Biochemist: The target is bacterial ferrous iron transport protein A: MESVMKLSECRSGDIVLITEIDSHVSGTLRLRELGVLEGVDLKVIKSSNPMLLHVNESRIALDRELAAAISVNYMVSASGNQTC

The starting nanobody, numbered sequentially, is: QVQLVESGGGLVQAGGSLRLSCAVSGRTFGTSAMGWFRQAPGKEREFVAGIISIDGDTYVADSAKGRFTISRDNAKNSVYLQMDSLKPEDTALYYCAAMKLVMLEDGFEEEDFDYWGQGTQVTVSS

Modelled complex:
């Protein structure tokens, strides 16, 4: 049983906590340099391809393949569900 | 894998126009930003123009402002550089490049581009 939510599966308006970043995927080092790390929360502004995020007062666009390398938990979903 | 294939280069007289094309192929067409760089013989590669995929904002180097326009055709997954009023100093090898990841508040830095084409030659005769 594995219920792992990837950032690529999130919808516009979701607020999520990053739990894991797959270091084997190209581009994840640059993600970390931009402040996208485990333990950081972010808001999904657009769930398109590329995705648009709000992180640490900056807007970051990333392709969905890179977004699929990022595991998250919901903090606030667009449907109003809360997760801790 | 993302692959970038440039076309549209060639020989043109000063004052003429060319339109460069960059076709994006591979598993994803959702690159976050694309741009054009150029390198003349004996010079460092320099930024020419860029476009941010999500909002379509464009940036053009000072040397090309008013003469070059970058655009994107999402249906064809292609990026174009329209070059008008060409000058001999525009002679260079032109590279298409793409980023997986862009911070929208930052400028374009060459080291931030993940994918590069092989280049297409533009030669402007006087």
């Amino acid at each position: 049983m594995e219920s792992v939510m990837k950032l690529s599966e999130c919808r516009s308006g979701d607020i999520v906590l990053i739990t894991e970043i797959d270091s084997h995927v190209s581009g994840t080092l640059r993600l970390r340099e931009l402040g996208v790390l485990e333990g950081v929360d972010l808001k999904v502004i657009k769930s398109s391809n590329p995705m648009l995020l709000h992180v640490n007062e900056s807007r970051i666009a990333l392709d969905r393949e890179l977004a699929a390398a990022i595991s998250v938990n919901y903090m606030v979903s667009a449907s109003g569900n809360q997760t801790c | 894998q993302v692959q970038l294939v440039e076309s549209g280069g060639g020989l043109v007289q000063a004052g003429g126009s060319l339109r460069l094309s960059c076709a994006v192929s591979g598993r994803t067409f959702g690159t976050s930003a694309m741009g054009w760089f150029r390198q003349a013989p004996g010079k460092e590669r320099e930024f020419v123009a860029g476009i941010i995929s999500i909002d379509g904002d464009t940036y053009v180097a000072d040397s090309a402002k008013g003469r070059f326009t970058i655009s994107r055709d999402n249906a064809k997954n292609s990026v174009y550089l329209q070059m008008d009023s060409l000058k001999p100093e525009d002679t260079a090898l032109y590279y298409c490049a793409a980023m997986k990841l862009v911070m929208l508040e930052d400028g374009f830095e060459e080291e931030d581009f993940d994918y590069w084409g092989q280049g297409t030659q533009v030669t402007v005769s006087s």

Structural biologist: All structures and binding effects here are computed, not measured.

Biochemist: Is binding likely to be reinforced by the nanobody replacements Ser32 to Ile and Leu104 to Asp?

Structural biologist: No, likely badly undermined. In the parent, our best design so far, Ser32 hydrogen-bonds to the target's backbone at Ala61, Leu62 and Asp63, while Leu104 rests against target Leu52, Arg59, Ile60 and Ala61. The candidate has no reliable predicted placement; aspartate may suit that largely nonpolar patch poorly.

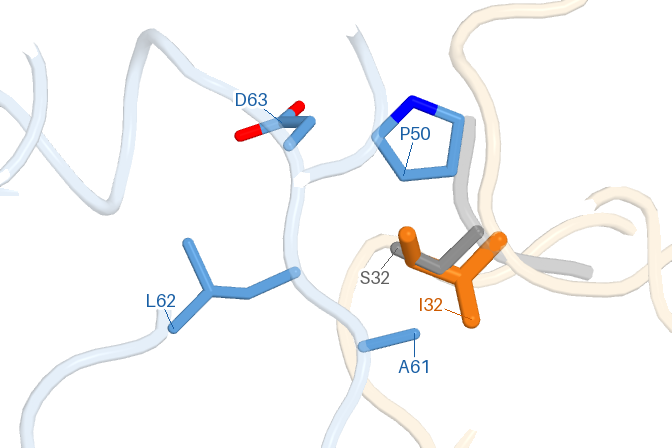
Ser32 to Ile, old side chain gray and new orange, with target Pro50, Ala61, Leu62 and Asp63 in blue. Only one of the repeated predictions is pictured each time, with dashes for its possible hydrogen bonds; the discussion ignores those that don't recur across predictions.

Biochemist: How would you sort Lys100 to Phe with Leu104 to Asn: stronger binder, weaker, or no change?

Structural biologist: Predicted much weaker, with no trustworthy pose. The parent's Lys100 hydrogen-bonds to target Ser26 and lies against Asp63. Phenylalanine removes a positive charge beside that acid, and asparagine makes a hydrophobic contact polar; either could hurt.

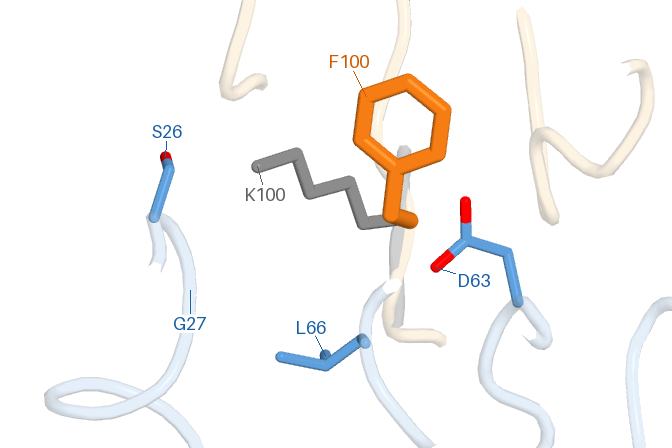
Lys100 to Phe, with target Ser26, Gly27, Asp63 and Leu66.

Biochemist: Would Ile54 to Asp with Val102 to Asp be preferred over the parent?

Structural biologist: No, the parent is expected to bind far better. Its Ile54 contacts target Lys46, Pro50 and Leu52, and its Val102 pairs backbones with target Ala61. The candidate cannot be placed reliably, perhaps because stripping water from the new carboxylates is costly.

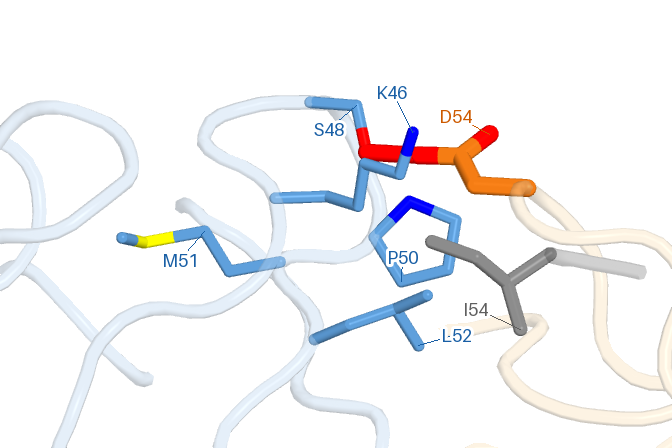
Ile54 to Asp, with target Lys46, Pro50 and Leu52.

Biochemist: Are Thr28 to His and Asp112 to Ile likely to reinforce the interaction?

Structural biologist: No, they likely undermine it severely, leaving the pose uncertain. The parent's Thr28 only grazes target Asn49 and Glu65, whereas its Asp112 forms a salt bridge with target Arg30. Losing that charge pair is a plausible cause.

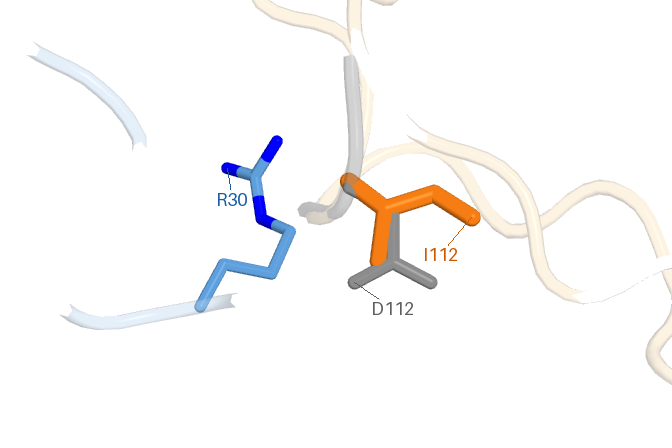
Asp112 to Ile, with target Arg30.

Biochemist: Stronger, weaker or unchanged for Lys100 to His with Leu104 to Asn?

Structural biologist: Much weaker in the prediction, without a dependable pose. Histidine, shorter and mostly neutral, may substitute poorly for lysine near target Ser26 and Asp63, but the lost leucine could equally be responsible.

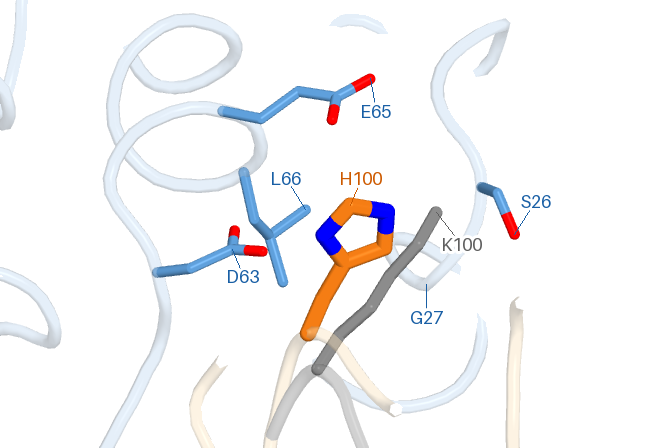
Lys100 to His, with target Ser26, Asp63 and Glu65.

Biochemist: Would you favor Thr28 to Asn with Leu101 to Lys over the parent?

Structural biologist: No, the parent's predicted binding is far better. Its Leu101 nestles among target Arg30, Leu31, Leu34, Ile60 and Leu66. The candidate's contacts are unresolved, but a positive charge probably clashes with this greasy, arginine-edged pocket.

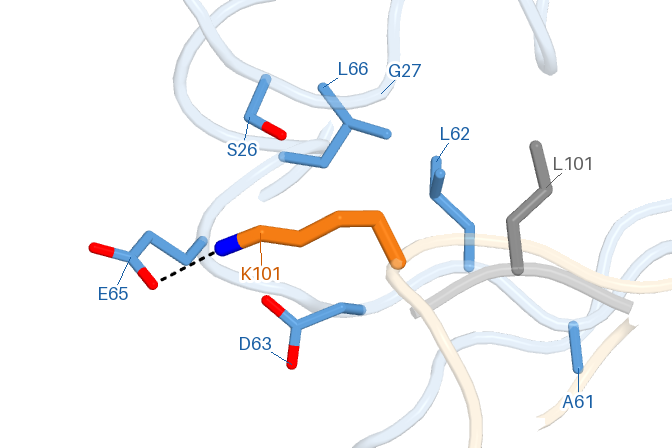
Leu101 to Lys, with target Gly27, Leu62 and Leu66.

Biochemist: Is binding likely to be reinforced by Thr28 to Ala and Leu101 to Met?

Structural biologist: No, likely undermined. Alanine makes no lasting contact. Methionine fills the same pocket and adds target Leu62, but leucine's backbone hydrogen bond to target Arg30 disappears. Immobilizing the more flexible methionine may also carry a cost.

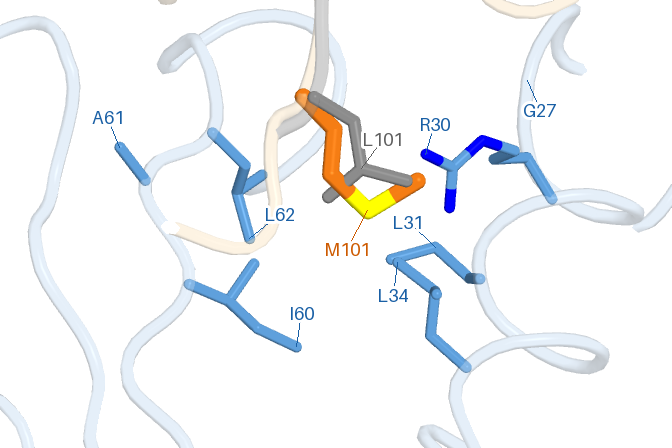
Leu101 to Met, with target Arg30, Leu31, Leu34 and Leu62.

Biochemist: Where do Arg27 to Lys and Ile54 to Leu fall: stronger, weaker or unchanged?

Structural biologist: Predicted weaker. Lysine gains a salt bridge with target Glu65, which arginine only brushes, but leucine loses isoleucine's contact with target Lys46. Elsewhere, hydrogen bonds to target Ser26 and Arg30 and packing against Ile60 are lost, apparently outweighing the gain.

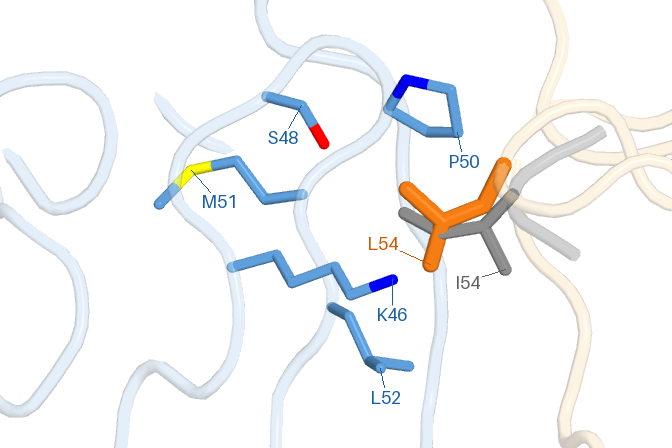
Ile54 to Leu, with target Lys46, Pro50 and Leu52.

Biochemist: Would Glu105 to Pro with Asp112 to Asn engage the target better?

Structural biologist: No, the parent is predicted to bind far better, and the candidate finds no convincing placement. The replacements remove the acids paired with target Arg59 and Arg30, and proline may also distort the binder's CDR3 loop.

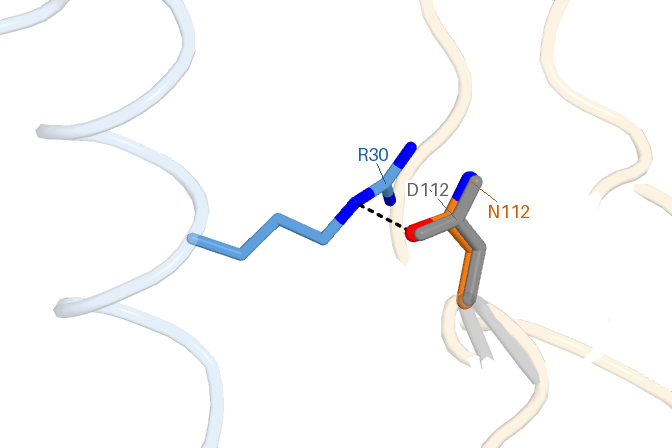
Asp112 to Asn, with target Arg30.

Biochemist: Are Leu101 to Met and Leu104 to Ile likely to reinforce binding?

Structural biologist: No, they likely undermine it. Methionine trades target Ile60 for Gly27 and Leu62. Isoleucine holds onto target Arg59 but loses Leu52, Ile60 and Ala61, suggesting that shape matters as well as hydrophobicity.

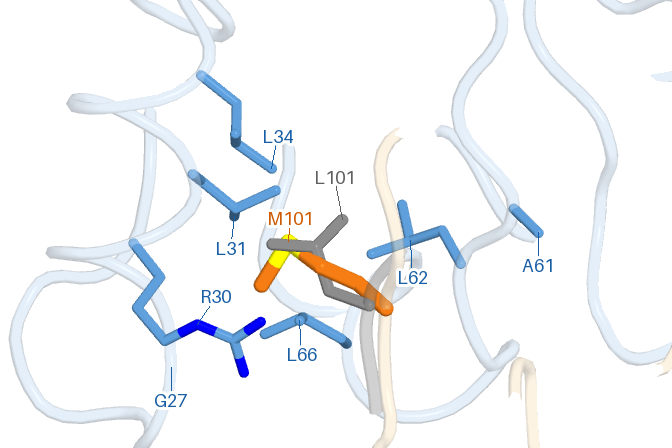
Leu101 to Met, with target Gly27, Arg30, Leu62 and Leu66.

Biochemist: How would you sort Lys100 to Arg with Leu101 to Ile?

Structural biologist: As a predicted stronger binder, and the new parent. Arginine keeps a hydrogen bond to the backbone of target Ser26 and adds a salt bridge with Asp63. Isoleucine retains target Arg30, Leu31 and Leu66 but gives up Leu34 and Ile60. The salt bridge may drive the gain, though neither replacement is tried alone.

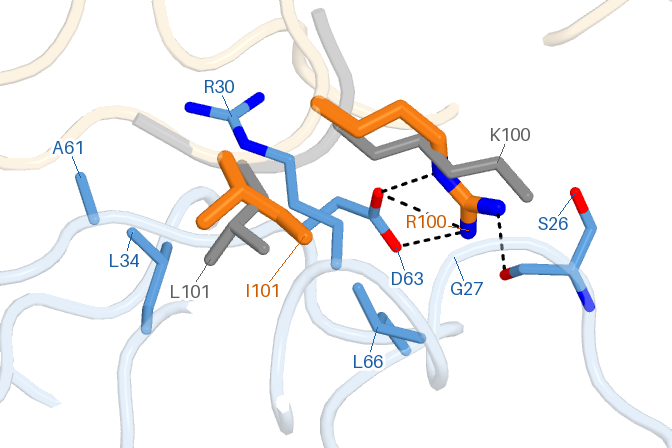
Lys100 to Arg and Leu101 to Ile, with target Ser26, Arg30, Asp63 and Leu66.

Biochemist: Would Ser53 to Trp with Glu109 to Arg be preferred over this parent?

Structural biologist: Yes, it is expected to bind better, and both replacements carry forward. The contacts don't explain why: tryptophan only skims target Pro50, which serine sits against, and arginine brings a like charge near target Arg30, where glutamate makes no stable contact.

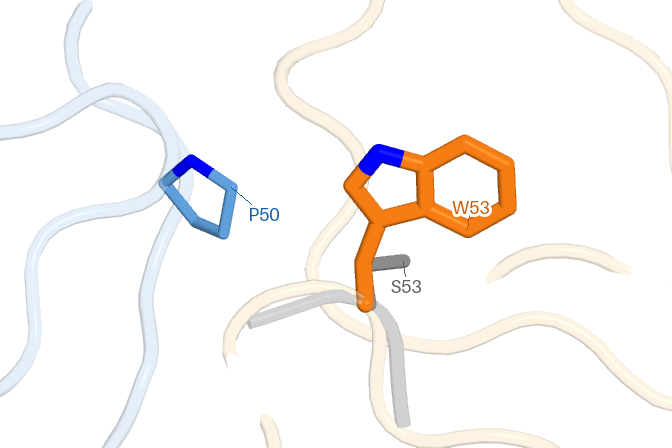
Ser53 to Trp, with target Pro50.

Biochemist: Is the interaction likely to be reinforced by Arg27 to Glu and Ile101 to Tyr?

Structural biologist: No, likely greatly undermined. This parent's Arg27 forms a salt bridge with target Glu65, which the charge reversal abolishes. Tyrosine adds contacts with target Leu34 and Leu62, but its bulk and hydroxyl may fit the pocket poorly.

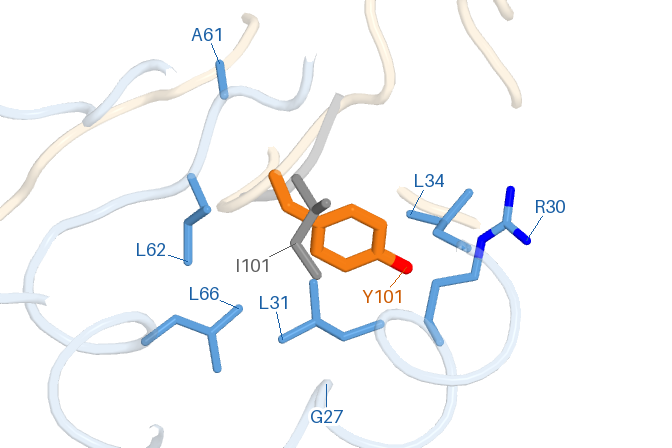
Ile101 to Tyr, with target Arg30, Leu31, Leu34 and Leu62.

Biochemist: Stronger, weaker or unchanged for Ile54 to Leu with Ile101 to Trp?

Structural biologist: Computed to be much weaker. Leucine again loses target Lys46. Tryptophan reaches target Leu34, Ile60 and Leu62 and hydrogen-bonds to Gly27's backbone, yet binder Leu104 leaves target Leu52. The large ring may disturb the loop's seating.

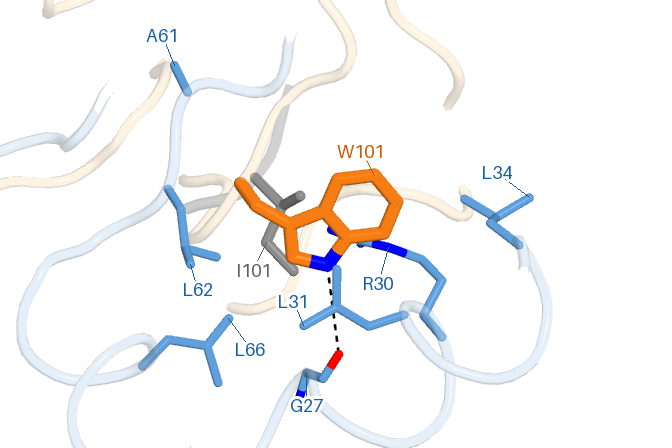
Ile101 to Trp, with target Gly27, Arg30, Leu34 and Leu62.

Biochemist: Would you choose Gly30 to Ile with Ile54 to Asp over the parent?

Structural biologist: No, the parent's modelled binding is far better. The new Ile30 reaches target Glu65, but Asp54 abandons target Lys46 and Leu52, touching Asn49 and Pro50. Losing either hydrophobic packing or glycine's backbone freedom could explain it.

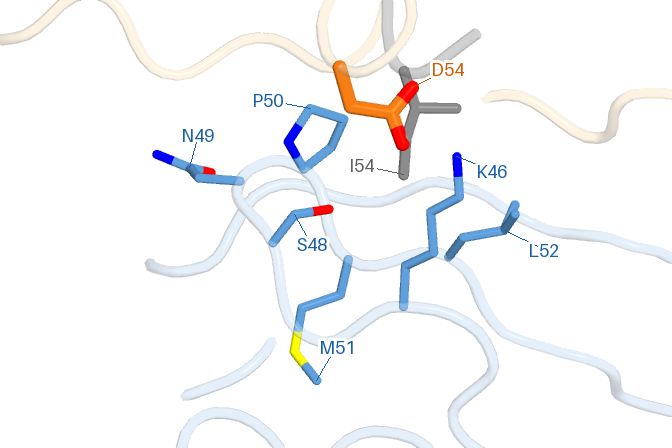
Ile54 to Asp, with target Lys46, Asn49, Pro50 and Leu52.

Biochemist: Are Met103 to Ile and Leu104 to Asn likely to reinforce binding?

Structural biologist: No, they likely undermine it sharply. Isoleucine preserves methionine's contacts with target Leu34, Ser58 and Ile60. Asparagine keeps the backbone bond to target Arg59 but loses packing there and on Leu52, and binder Glu105 loses its bonds to Arg59. That points toward the asparagine.

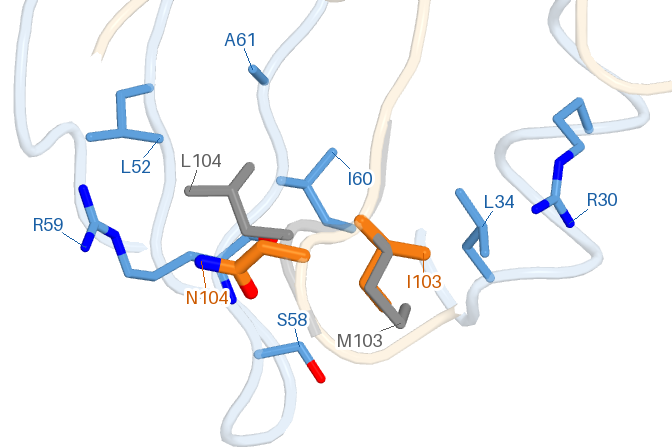
Met103 to Ile and Leu104 to Asn, with target Leu34, Leu52, Arg59 and Ile60.

Biochemist: Which bin suits Val102 to Tyr with Leu104 to Glu?

Structural biologist: Predicted weaker. Their backbone bonds to target Ala61 and Arg59 survive, but glutamate loses target Leu52, and binder Met103 and Glu105 slip off target Ser58. A new salt bridge from binder Asp106 to target Arg30 apparently cannot compensate.

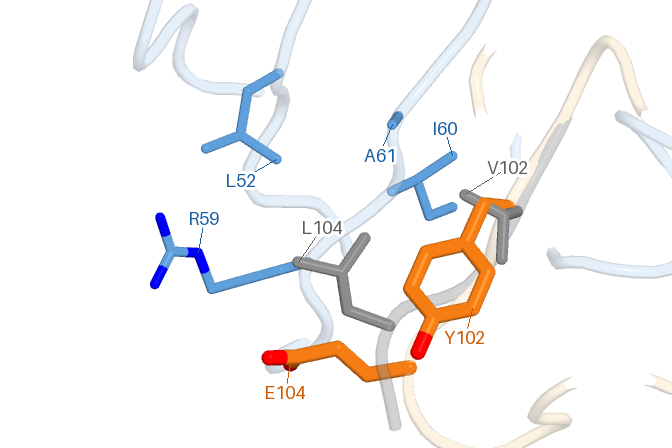
Val102 to Tyr and Leu104 to Glu, with target Leu52, Arg59 and Ala61.

Biochemist: Would Thr31 to Ile with Ser32 to Ala be preferred over the parent?

Structural biologist: Yes, it is predicted to bind better and becomes the parent. Isoleucine, like threonine, only grazes target Pro50. Alanine gives up serine's hydrogen bonds but stays against target Ala61. Binder Gly30 gains a backbone hydrogen bond to target Asp63, binder Arg100 packs against that aspartate, and binder Ile101 reaches target Leu62, suggesting that the loops settle closer.

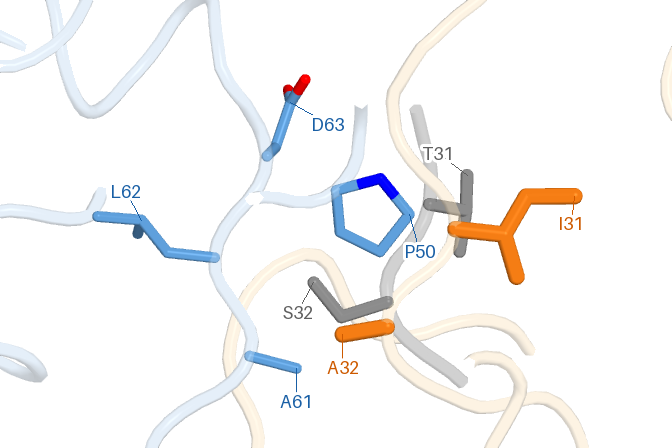
Thr31 to Ile and Ser32 to Ala, with target Pro50, Ala61, Leu62 and Asp63.

Biochemist: Which design is best overall?

Structural biologist: That candidate, predicted to bind far better than the start, with Ile31, Ala32, Trp53, Arg100, Ile101 and Arg109: QVQLVESGGGLVQAGGSLRLSCAVSGRTFGIAAMGWFRQAPGKEREFVAGIIWIDGDTYVADSAKGRFTISRDNAKNSVYLQMDSLKPEDTALYYCAAMRIVMLEDGFREEDFDYWGQGTQVTVSS

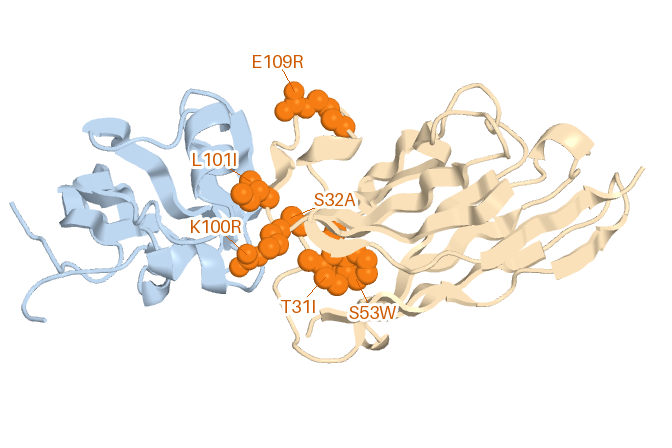
The final complex, target pale blue and binder pale orange, with side chains that differ from the start as orange spheres.

Biochemist: What does this target want from a binder?

Structural biologist: The predictions favor a CDR3 that pairs its backbone with target Arg59, Ala61 and Asp63, through binder positions 104, 102 and 100. They favor medium-sized hydrophobic side chains around it: Ile101 in the pocket of target Leu31, Leu62 and Leu66, Met103 against target Leu34 and Ile60, and Leu104 and CDR2's Ile54 on target Leu52. Small Ala32 fits against target Ala61. Complementary charges border this core, with binder Arg27, Arg100, Glu105 and Asp112 meeting target Glu65, Asp63, Arg59 and Arg30, respectively.

They disfavor removing those charges, making binder positions 54, 101 or 104 polar, putting large aromatics at 101, and even exchanging leucine and isoleucine at 54 or 104. Because the replacements come in pairs, each single-position preference remains an inference.